# Side-chain preferences at an antibody interface with the YcgL domain protein EDC23_2505

The target is the YcgL domain-containing protein EDC23_2505 from Thiohalophilus.

Target sequence: MNAVSCYVYRSRRKPGTYVYLPVENDWSDVPEHIQQILGETEQFLELALTPERQLALCTGADVIAAIQEQGFYLQMPPGDKSVTSL

Starting antibody Fv, numbered sequentially along each chain: VH: QVQLVQSGAEVKKPGSSVKVSCKASGGTFRSYFMHWVRQAPGQGLEWMGEINPLSRFTDYNQRFKGRVTITADESTSTAYMELSSLRSEDTAVYYCARQPITDTGTALEIWGQGTLVTVSS VL: DIVMTQTPLSLSVTPGQPASISCRSSQSVLNFVFGDSLHWYLQKPGQSPQLLIYEVSNRFSGVPDRFSGSGSGTDFTLKISRVEAEDVGVYYCMQNPEFRATFGQGTKLEIK

Predicted starting complex, target first:
Amino acid sequence: MNAVSCYVYRSRRKPGTYVYLPVENDWSDVPEHIQQILGETEQFLELALTPERQLALCTGADVIAAIQEQGFYLQMPPGDKSVTSL
Amino acid sequence: QVQLVQSGAEVKKPGSSVKVSCKASGGTFRSYFMHWVRQAPGQGLEWMGEINPLSRFTDYNQRFKGRVTITADESTSTAYMELSSLRSEDTAVYYCARQPITDTGTALEIWGQGTLVTVSS
Amino acid sequence: DIVMTQTPLSLSVTPGQPASISCRSSQSVLNFVFGDSLHWYLQKPGQSPQLLIYEVSNRFSGVPDRFSGSGSGTDFTLKISRVEAEDVGVYYCMQNPEFRATFGQGTKLEIK
Repeated sequence: MNAVSCYVYRSRRKPGTYVYLPVENDWSDVPEHIQQILGETEQFLELALTPERQLALCTGADVIAAIQEQGFYLQMPPGDKSVTSL
Repeated sequence: QVQLVQSGAEVKKPGSSVKVSCKASGGTFRSYFMHWVRQAPGQGLEWMGEINPLSRFTDYNQRFKGRVTITADESTSTAYMELSSLRSEDTAVYYCARQPITDTGTALEIWGQGTLVTVSS
Repeated sequence: DIVMTQTPLSLSVTPGQPASISCRSSQSVLNFVFGDSLHWYLQKPGQSPQLLIYEVSNRFSGVPDRFSGSGSGTDFTLKISRVEAEDVGVYYCMQNPEFRATFGQGTKLEIK
């Protein structure tokens, strides 16, 4: 499988929290309550993901599956439950 | 090859301000964070702050208590660091350093040549 | 505030001998996207710092394979398998998992 581009945004209000989007700066699939919790965000990474790509806490497969299912992937610091009610 | 070229050495009086420029050449401006790091004579490296030129958000070392301001001009591929209320302890070489948004994670890959700022009465 | 502690602070090595520098962080250096954000720099006399090793163990482009990095958690090591004259300078570890950077104190390497 060829790599899939995605765009990673970090939350300035919640350090260690990242959102992966399939289209640059397209937040339309991200629920408003999640956007409010994240506050200001900034793009910090462009990734070309394969399912096999190892990230620190997940795999490319995890990200790709979430993007296919809901249009984004939310990554919280381990143990942070503040936005986990997706 | 990307290079970072900084403005020339400056001599300043206590209480004044200095603004150092850092121009990126030979690459795209879009894909990096720009950091500023200083080094007093005979001392180690001290991080001052960073800017994301796309978002224009900044983050600063609180040890400078709001005396540092970092800006960027995307059209000229230039970042600036201004340090106000200068003291003799601010005598140092000031470096800019680039953190790409891509594959090397958070490392400061490319460094400018440094700008000596001397603060003396 | 994170404290980065390097040992030793100075090192005098006969050419061809190995060298090892330790770096200890007061807190985790983990970035949740990239992994351990611990990097090594060399500042040769009269020069700007240059990147040697990024994210613990990856050699930056053009860095000789006699340089290697290792470690996990809060304890990290830079090794030079055979020191050469061009390796003189000050070595710094640095952490920035949230991009705010903290450098170690530096380790000065000299040739005996």

All structures and effects on binding described here are computed predictions, not measurements.

## The VH loops facing target R10, R12 and E42

The first variant combines VH R56G and VH F57L. In the starting baseline, VH R56 has no lasting target contact, while VH F57 lies against target R12, E40 and E42. The pair is predicted to be harmless, and the baseline stays. Glycine also lacks a steady partner, and leucine meets the same residues as the ring, suggesting that this patch does not require an aromatic group.

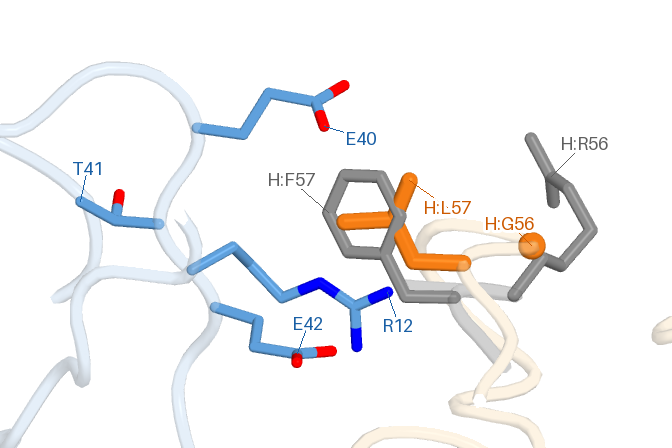
VH F57L and R56G beside target R12, E40, T41 and E42, with old side chains in gray, new ones in orange and target residues in blue. Only one of the repeated predictions is pictured each time, with dashes for its possible hydrogen bonds; the text counts only contacts that most of the models share.

VH F33Y adds a hydroxyl to a ring that rests on target R10, E42 and F44. Predicted affinity holds level, and the swap is not retained. Tyrosine stays against F44 and hydrogen-bonds to R10 and E42, but the salt bridge from VH R30 to target E24 disappears, possibly offsetting the gain.

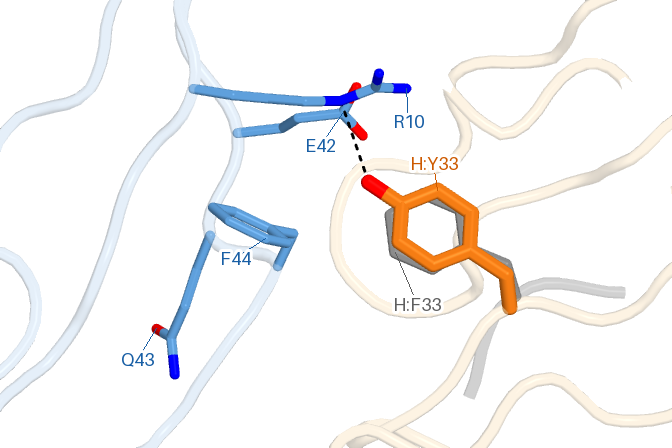
VH F33Y with target R10, E42, Q43 and F44.

VH T58W replaces a threonine whose backbone hydrogen-bonds to target R12. The modelled interface neither improves nor deteriorates, so threonine remains. Tryptophan only grazes R12, which suggests that the bond is dispensable and the extra bulk finds little to engage.

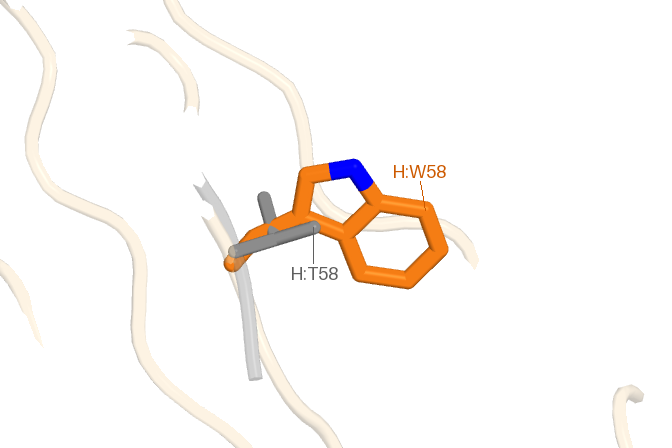
VH T58W, with no target residue near enough to be drawn.

## The VL loops and target Y18

VL F32S removes a ring that contacts target G16, Y18, L57, P77 and P78, at a position whose backbone bonds to target Q75. Predicted affinity is about the same, and the baseline is kept. Serine touches Y18, L57 and Q75 without that hydrogen bond. Broad contact, it seems, does not necessarily make a residue essential.

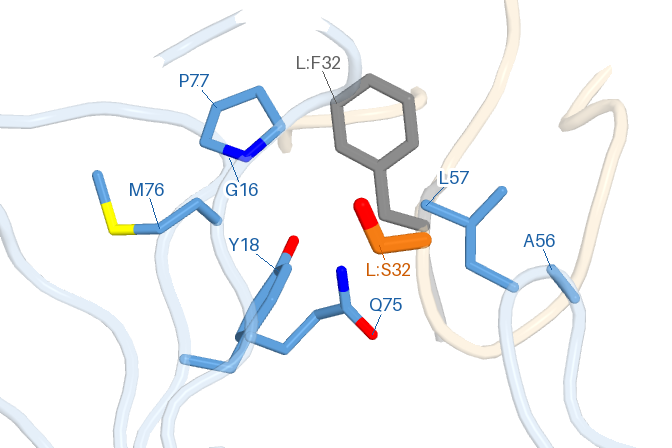
VL F32S among target residues including G16, Y18, L57, Q75 and P77.

In CDR-L3, VL R100T exchanges an arginine that makes no persistent contact with the target. The modelled interface improves greatly, and this variant becomes the baseline. Threonine has no persistent contact either, but other residues rearrange. VL E98 gains a hydrogen bond to target Y18, VL F99 trades target F44 for R12, and VH D59 approaches the like-charged target E42. VH F33 loses target E42, and VL V33 loses target F44. The benefit therefore appears indirect: removing a long, charged side chain may let the loop settle differently.

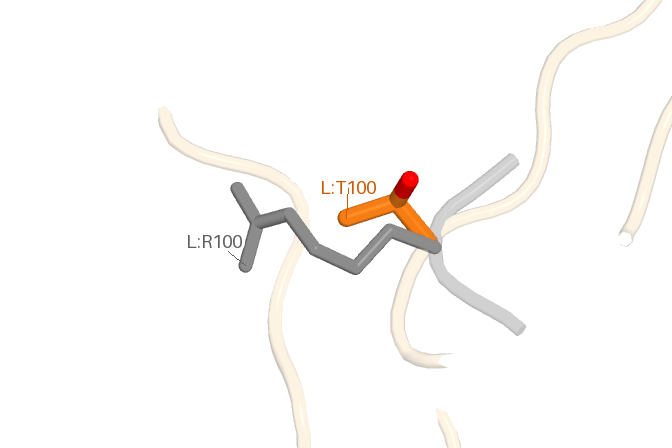
VL R100T, with no target residue within drawing distance.

VL N31W puts a large ring in place of an asparagine hydrogen-bonded to target Y18. The swap is predicted to be harmless and is not carried forward. Tryptophan keeps a bond to Y18 and leans on target F44, while VL F34 leaves F44 for target L47 and L55. VL E98 gains a salt bridge to target R10 as VH D59 loses its own, so the exchanges may roughly cancel.

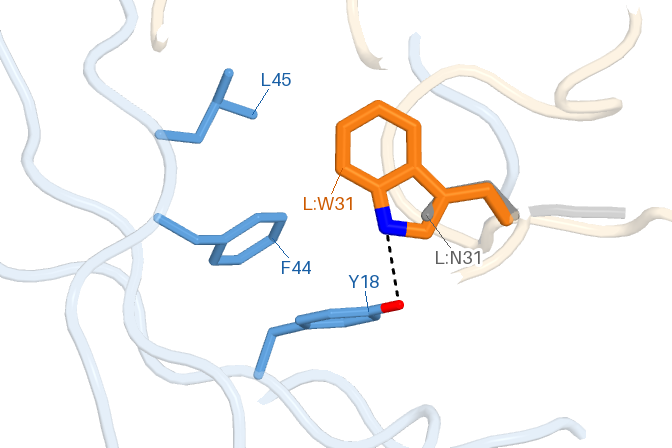
VL N31W with target Y18, F44 and L45.

## Around target E42, F44 and A56

VH F33I replaces the ring that now sits against target R10 and F44. Predicted affinity falls, and phenylalanine stays. Isoleucine scarcely reaches either residue, and the salt bridge from VH D59 to R10 is lost. Since tyrosine is tolerated here, the site probably favors the reach and flat face of an aromatic ring.

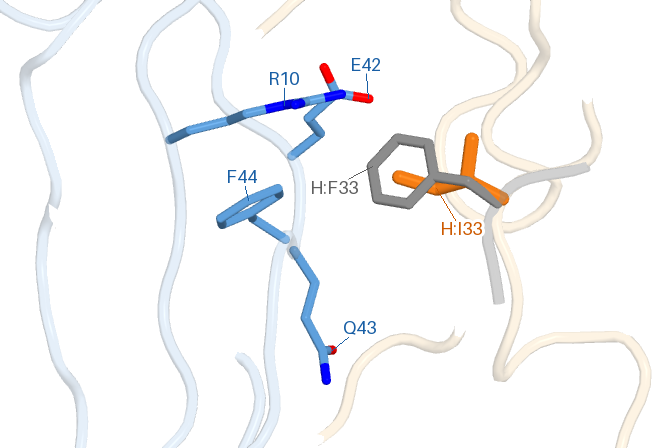
VH F33I with target R10, E42, Q43 and F44.

The next variant pairs VH N52H with VL G35E. The asparagine hydrogen-bonds to target E42 and the backbone of target Q43, whereas the glycine just brushes target A56. Together the swaps are predicted to destabilize the complex severely, and both are dropped. Histidine touches E42 but makes neither bond, and glutamate rests against A56. Lost hydrogen bonds or crowding in CDR-L1 could be responsible; this variant cannot separate them.

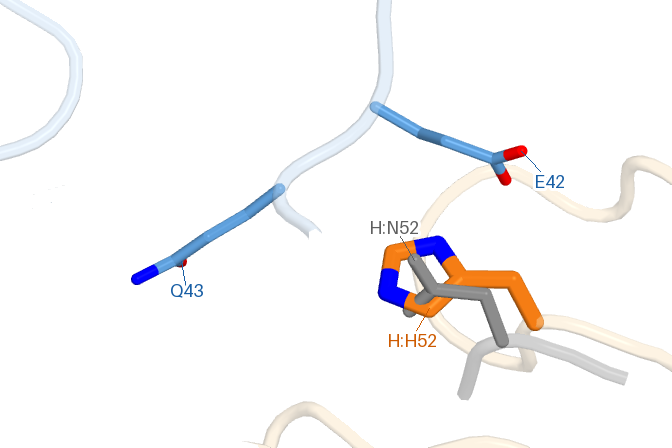
VH N52H with target E42 and Q43.

VL G35V changes only that glycine, with its slight contact to target A56. The modelled interface deteriorates sharply, leaving the baseline in place. Valine finds no stable partner. Although some contacts form elsewhere, VL N31 loses its bond to target Y18, and VH F33 and D59 both release target R10. Such distant effects suggest that glycine permits a loop shape that a larger residue disturbs, which would also fit the glutamate variant.

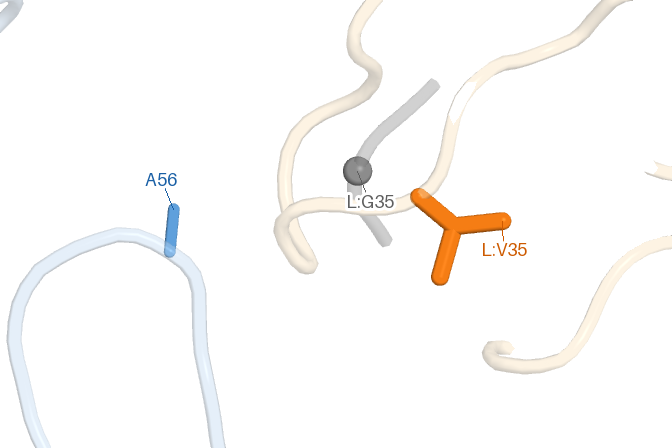
VL G35V beside target A56.

## Along target residues E40 to L47

VH M34I and VH I101H are introduced together. The methionine has no regular target contact, and the isoleucine, in CDR-H3, touches target L45. Predicted affinity rises, and both swaps enter the baseline. VH H101 retains the L45 contact and adds a backbone-to-backbone hydrogen bond with target E46, while VL V33 regains target F44. Pairing with the target strand is a plausible explanation, but VH I34, though without a steady target contact, could contribute from within the antibody.

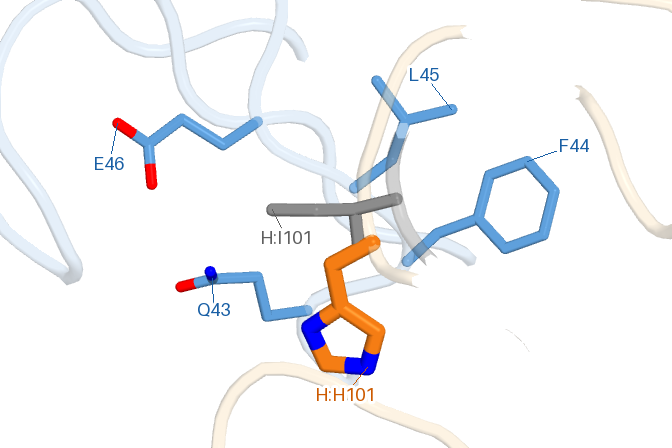
VH I101H with target Q43, F44, L45 and E46.

VH H101M and VH T106Q alter the histidine at target L45 and E46 and a threonine lying against target F44. Predicted affinity scarcely moves, and neither is adopted. Methionine preserves the backbone bond without the L45 contact, glutamine still meets F44, and VH D103 reaches target L47 and R53. The bond to E46 apparently does not require histidine, as befits a main-chain interaction.

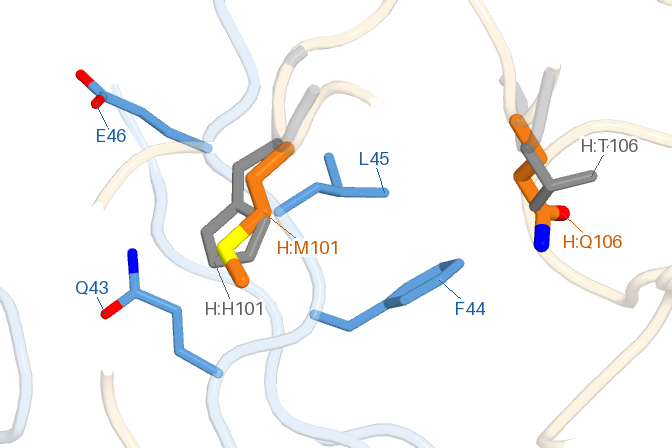
VH H101M and T106Q with target Q43, F44, L45 and E46.

VH F57R brings a positive charge to the position covering target R12, E40 and E42. The swap is predicted to be harmful and is set aside. Arginine keeps those contacts and forms a salt bridge with E40, but it also lies close to the positive R12. The bond from VH T58 to R12 disappears, as do the salt bridges from VH E50 and D59 to target R10, which pairs with VL E98 instead. Because neutral leucine is tolerated, charge repulsion is a likelier cause than loss of the ring.

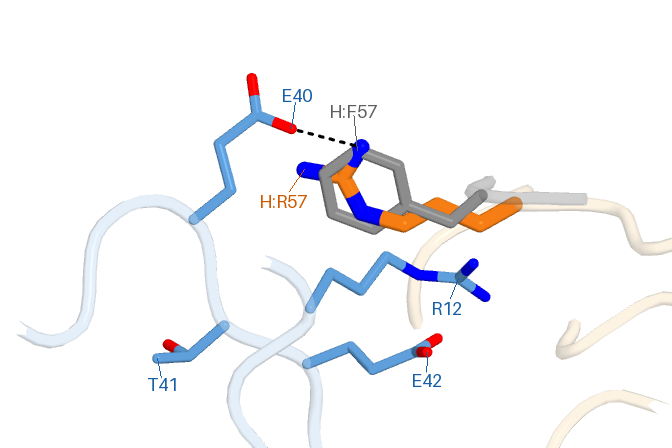
VH F57R with target R12, E40, T41 and E42.

VL F34Y adds a hydroxyl to the ring contacting target F44 and L45. The modelled interface is about as favorable as before, so the baseline stands. Tyrosine holds L45 and exchanges F44 for target L47, seemingly an even trade between hydrophobic partners.

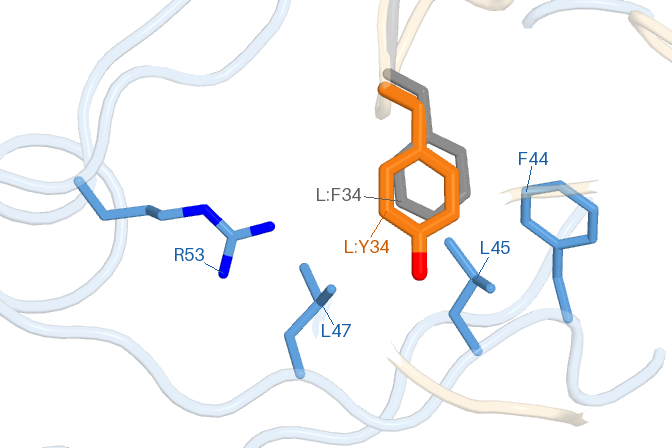
VL F34Y with target F44, L45, L47 and R53.

VH H101L is combined with VL V33W. The histidine engages target L45 and E46; the valine touches target Y18 and F44 and shares a backbone hydrogen bond with target A56. Predicted affinity falls steeply, and the pair is discarded. Leucine contacts F44, tryptophan spreads across target Y20, L45, L47 and L55, and the backbone bonds to both E46 and A56 vanish. New hydrophobic contact may be poor compensation for that pairing, although neither swap can be blamed individually.

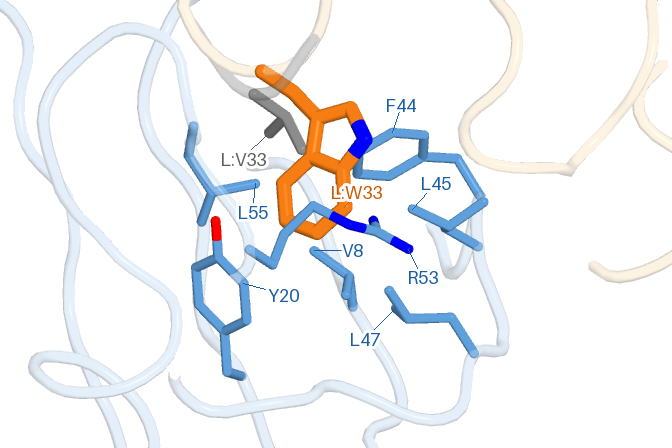
VL V33W among target residues including Y20, F44, L45, L47 and L55.

## The CDR-H2 and CDR-L1 flanks

Another variant joins VH F57R to VL F32M. The VH ring covers target R12, E40 and E42, while VL F32 meets target G16, L57, P77 and P78 and bonds through its backbone to target Q75. The modelled interface deteriorates, and both phenylalanines remain. Arginine again bridges to E40 near the like-charged R12. Methionine preserves most contacts, exchanging L57 for target Y18. The result resembles that of VH F57R alone, so arginine is the probable cause.

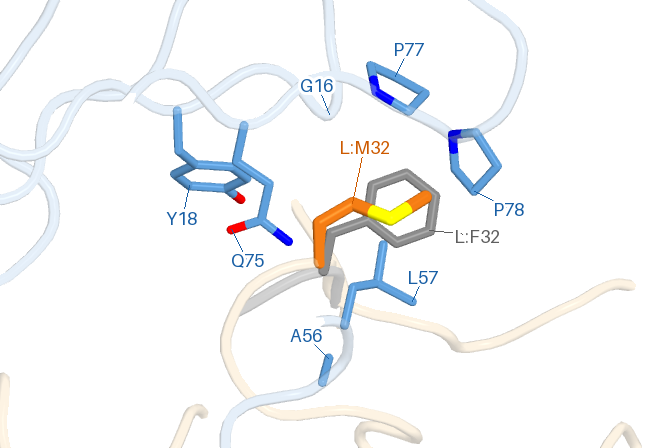
VL F32M among target residues including G16, Y18, Q75, P77 and P78.

VH N52R replaces the asparagine bonded to target E42 and the Q43 backbone. It is predicted to destabilize the complex strongly and is not kept. Arginine bonds to the backbone of target Q43 and F44 and lies along F44, but forms no salt bridge with E42 despite their opposite charges. VH S55 also loses its packing against E42, and VH D59 its bridge to target R10. Like histidine, arginine may be too large for this polar site.

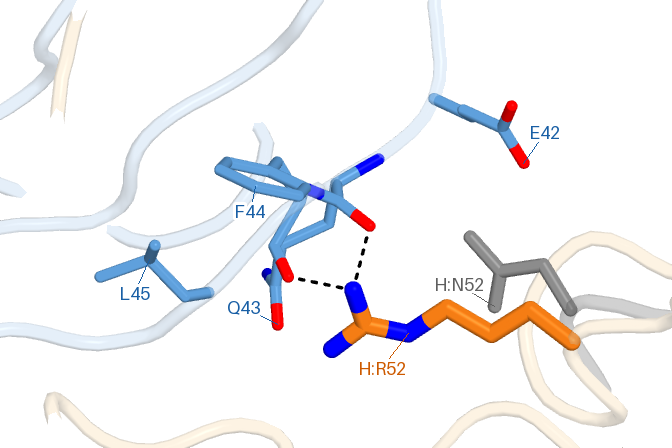
VH N52R with target E42, Q43, F44 and L45.

VL F34L substitutes an aliphatic side chain for the ring against target F44 and L45. The swap is predicted to be helpful and joins the baseline. Leucine keeps both partners, while neighboring VL V33 shifts from F44 to target Y20. As tyrosine brings no gain, a smaller hydrophobic group may let this loop fit more closely.

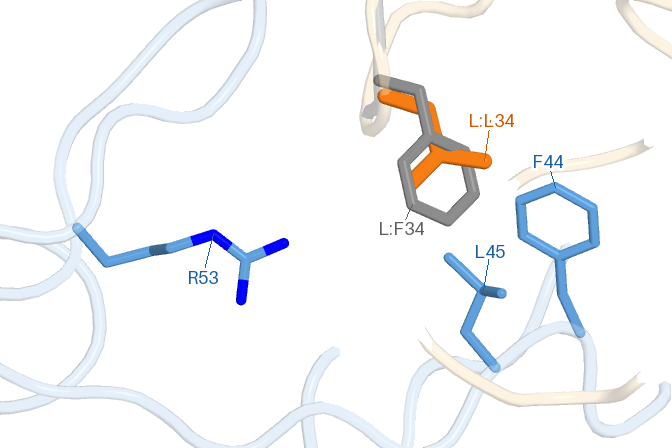
VL F34L with target F44, L45 and R53.

VH R30T and VH N52T replace, respectively, a CDR-H1 arginine salt-bridged to target E24 and the asparagine bonded to target E42 and Q43. Predicted affinity is essentially unchanged, and the baseline is retained. VH T30 has no sustained contact, while VH T52 keeps the bond to E42 but not to Q43. Set beside the histidine and arginine variants, this suggests that compact size and bonding to E42 matter most at VH position 52.

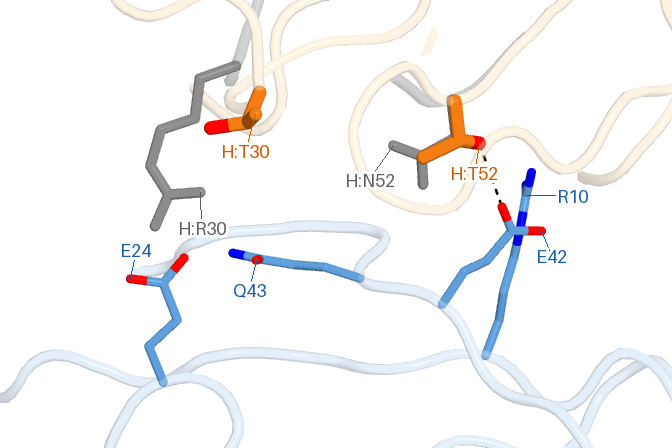
VH N52T and R30T with target R10, E24, E42 and Q43.

## The interface as a whole

The best design overall carries VH M34I, VH I101H, VL F34L and VL R100T. Its interface is confidently modelled, and its predicted affinity is far above that of the start.

Final design: VH: QVQLVQSGAEVKKPGSSVKVSCKASGGTFRSYFIHWVRQAPGQGLEWMGEINPLSRFTDYNQRFKGRVTITADESTSTAYMELSSLRSEDTAVYYCARQPHTDTGTALEIWGQGTLVTVSS VL: DIVMTQTPLSLSVTPGQPASISCRSSQSVLNFVLGDSLHWYLQKPGQSPQLLIYEVSNRFSGVPDRFSGSGSGTDFTLKISRVEAEDVGVYYCMQNPEFTATFGQGTKLEIK

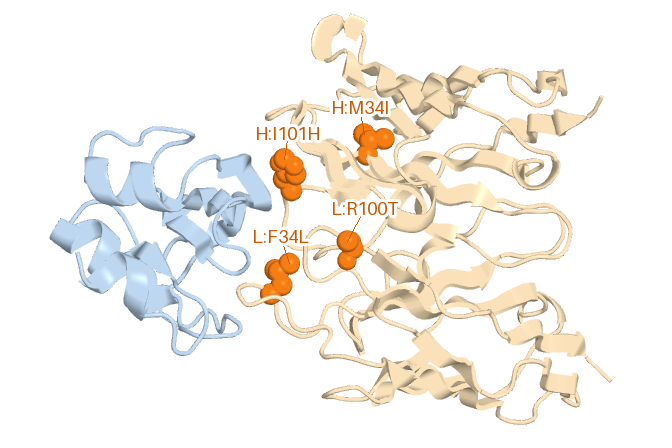
The whole final complex, with the target in pale blue, the binder in pale orange and side chains that differ from the start as orange spheres.

The predictions favor a binder that follows the target strand from E42 to E46 and engages the surfaces beside it. On the VH side, they favor an aromatic residue at position 33 against target R10 and F44, a compact hydrogen-bonding residue at 52 for target E42, and an uncharged hydrophobic residue at 57 beside target R12. Acidic VH E50 and D59 complement these target arginines, though neither is varied. VH position 101 supplies a backbone bond to target E46 with either histidine or methionine.

On the VL side, the predictions favor leucine over an aromatic ring at position 34 against target F44 and L45, glycine at 35, and threonine over arginine at 100, where the large predicted gain involves no steady target contact. VL V33 pairs with the backbone of target A56, and VL N31 and E98 hydrogen-bond to target Y18. VL position 32 and VH positions 30, 56 and 58 appear more permissive.

The models disfavor isoleucine at VH 33, bulky residues at VH 52, positive charge at VH 57 and replacement of VL G35. They also disfavor the combination of VH H101L and VL V33W, which gains hydrophobic contact while giving up the backbone bonds to target E46 and A56.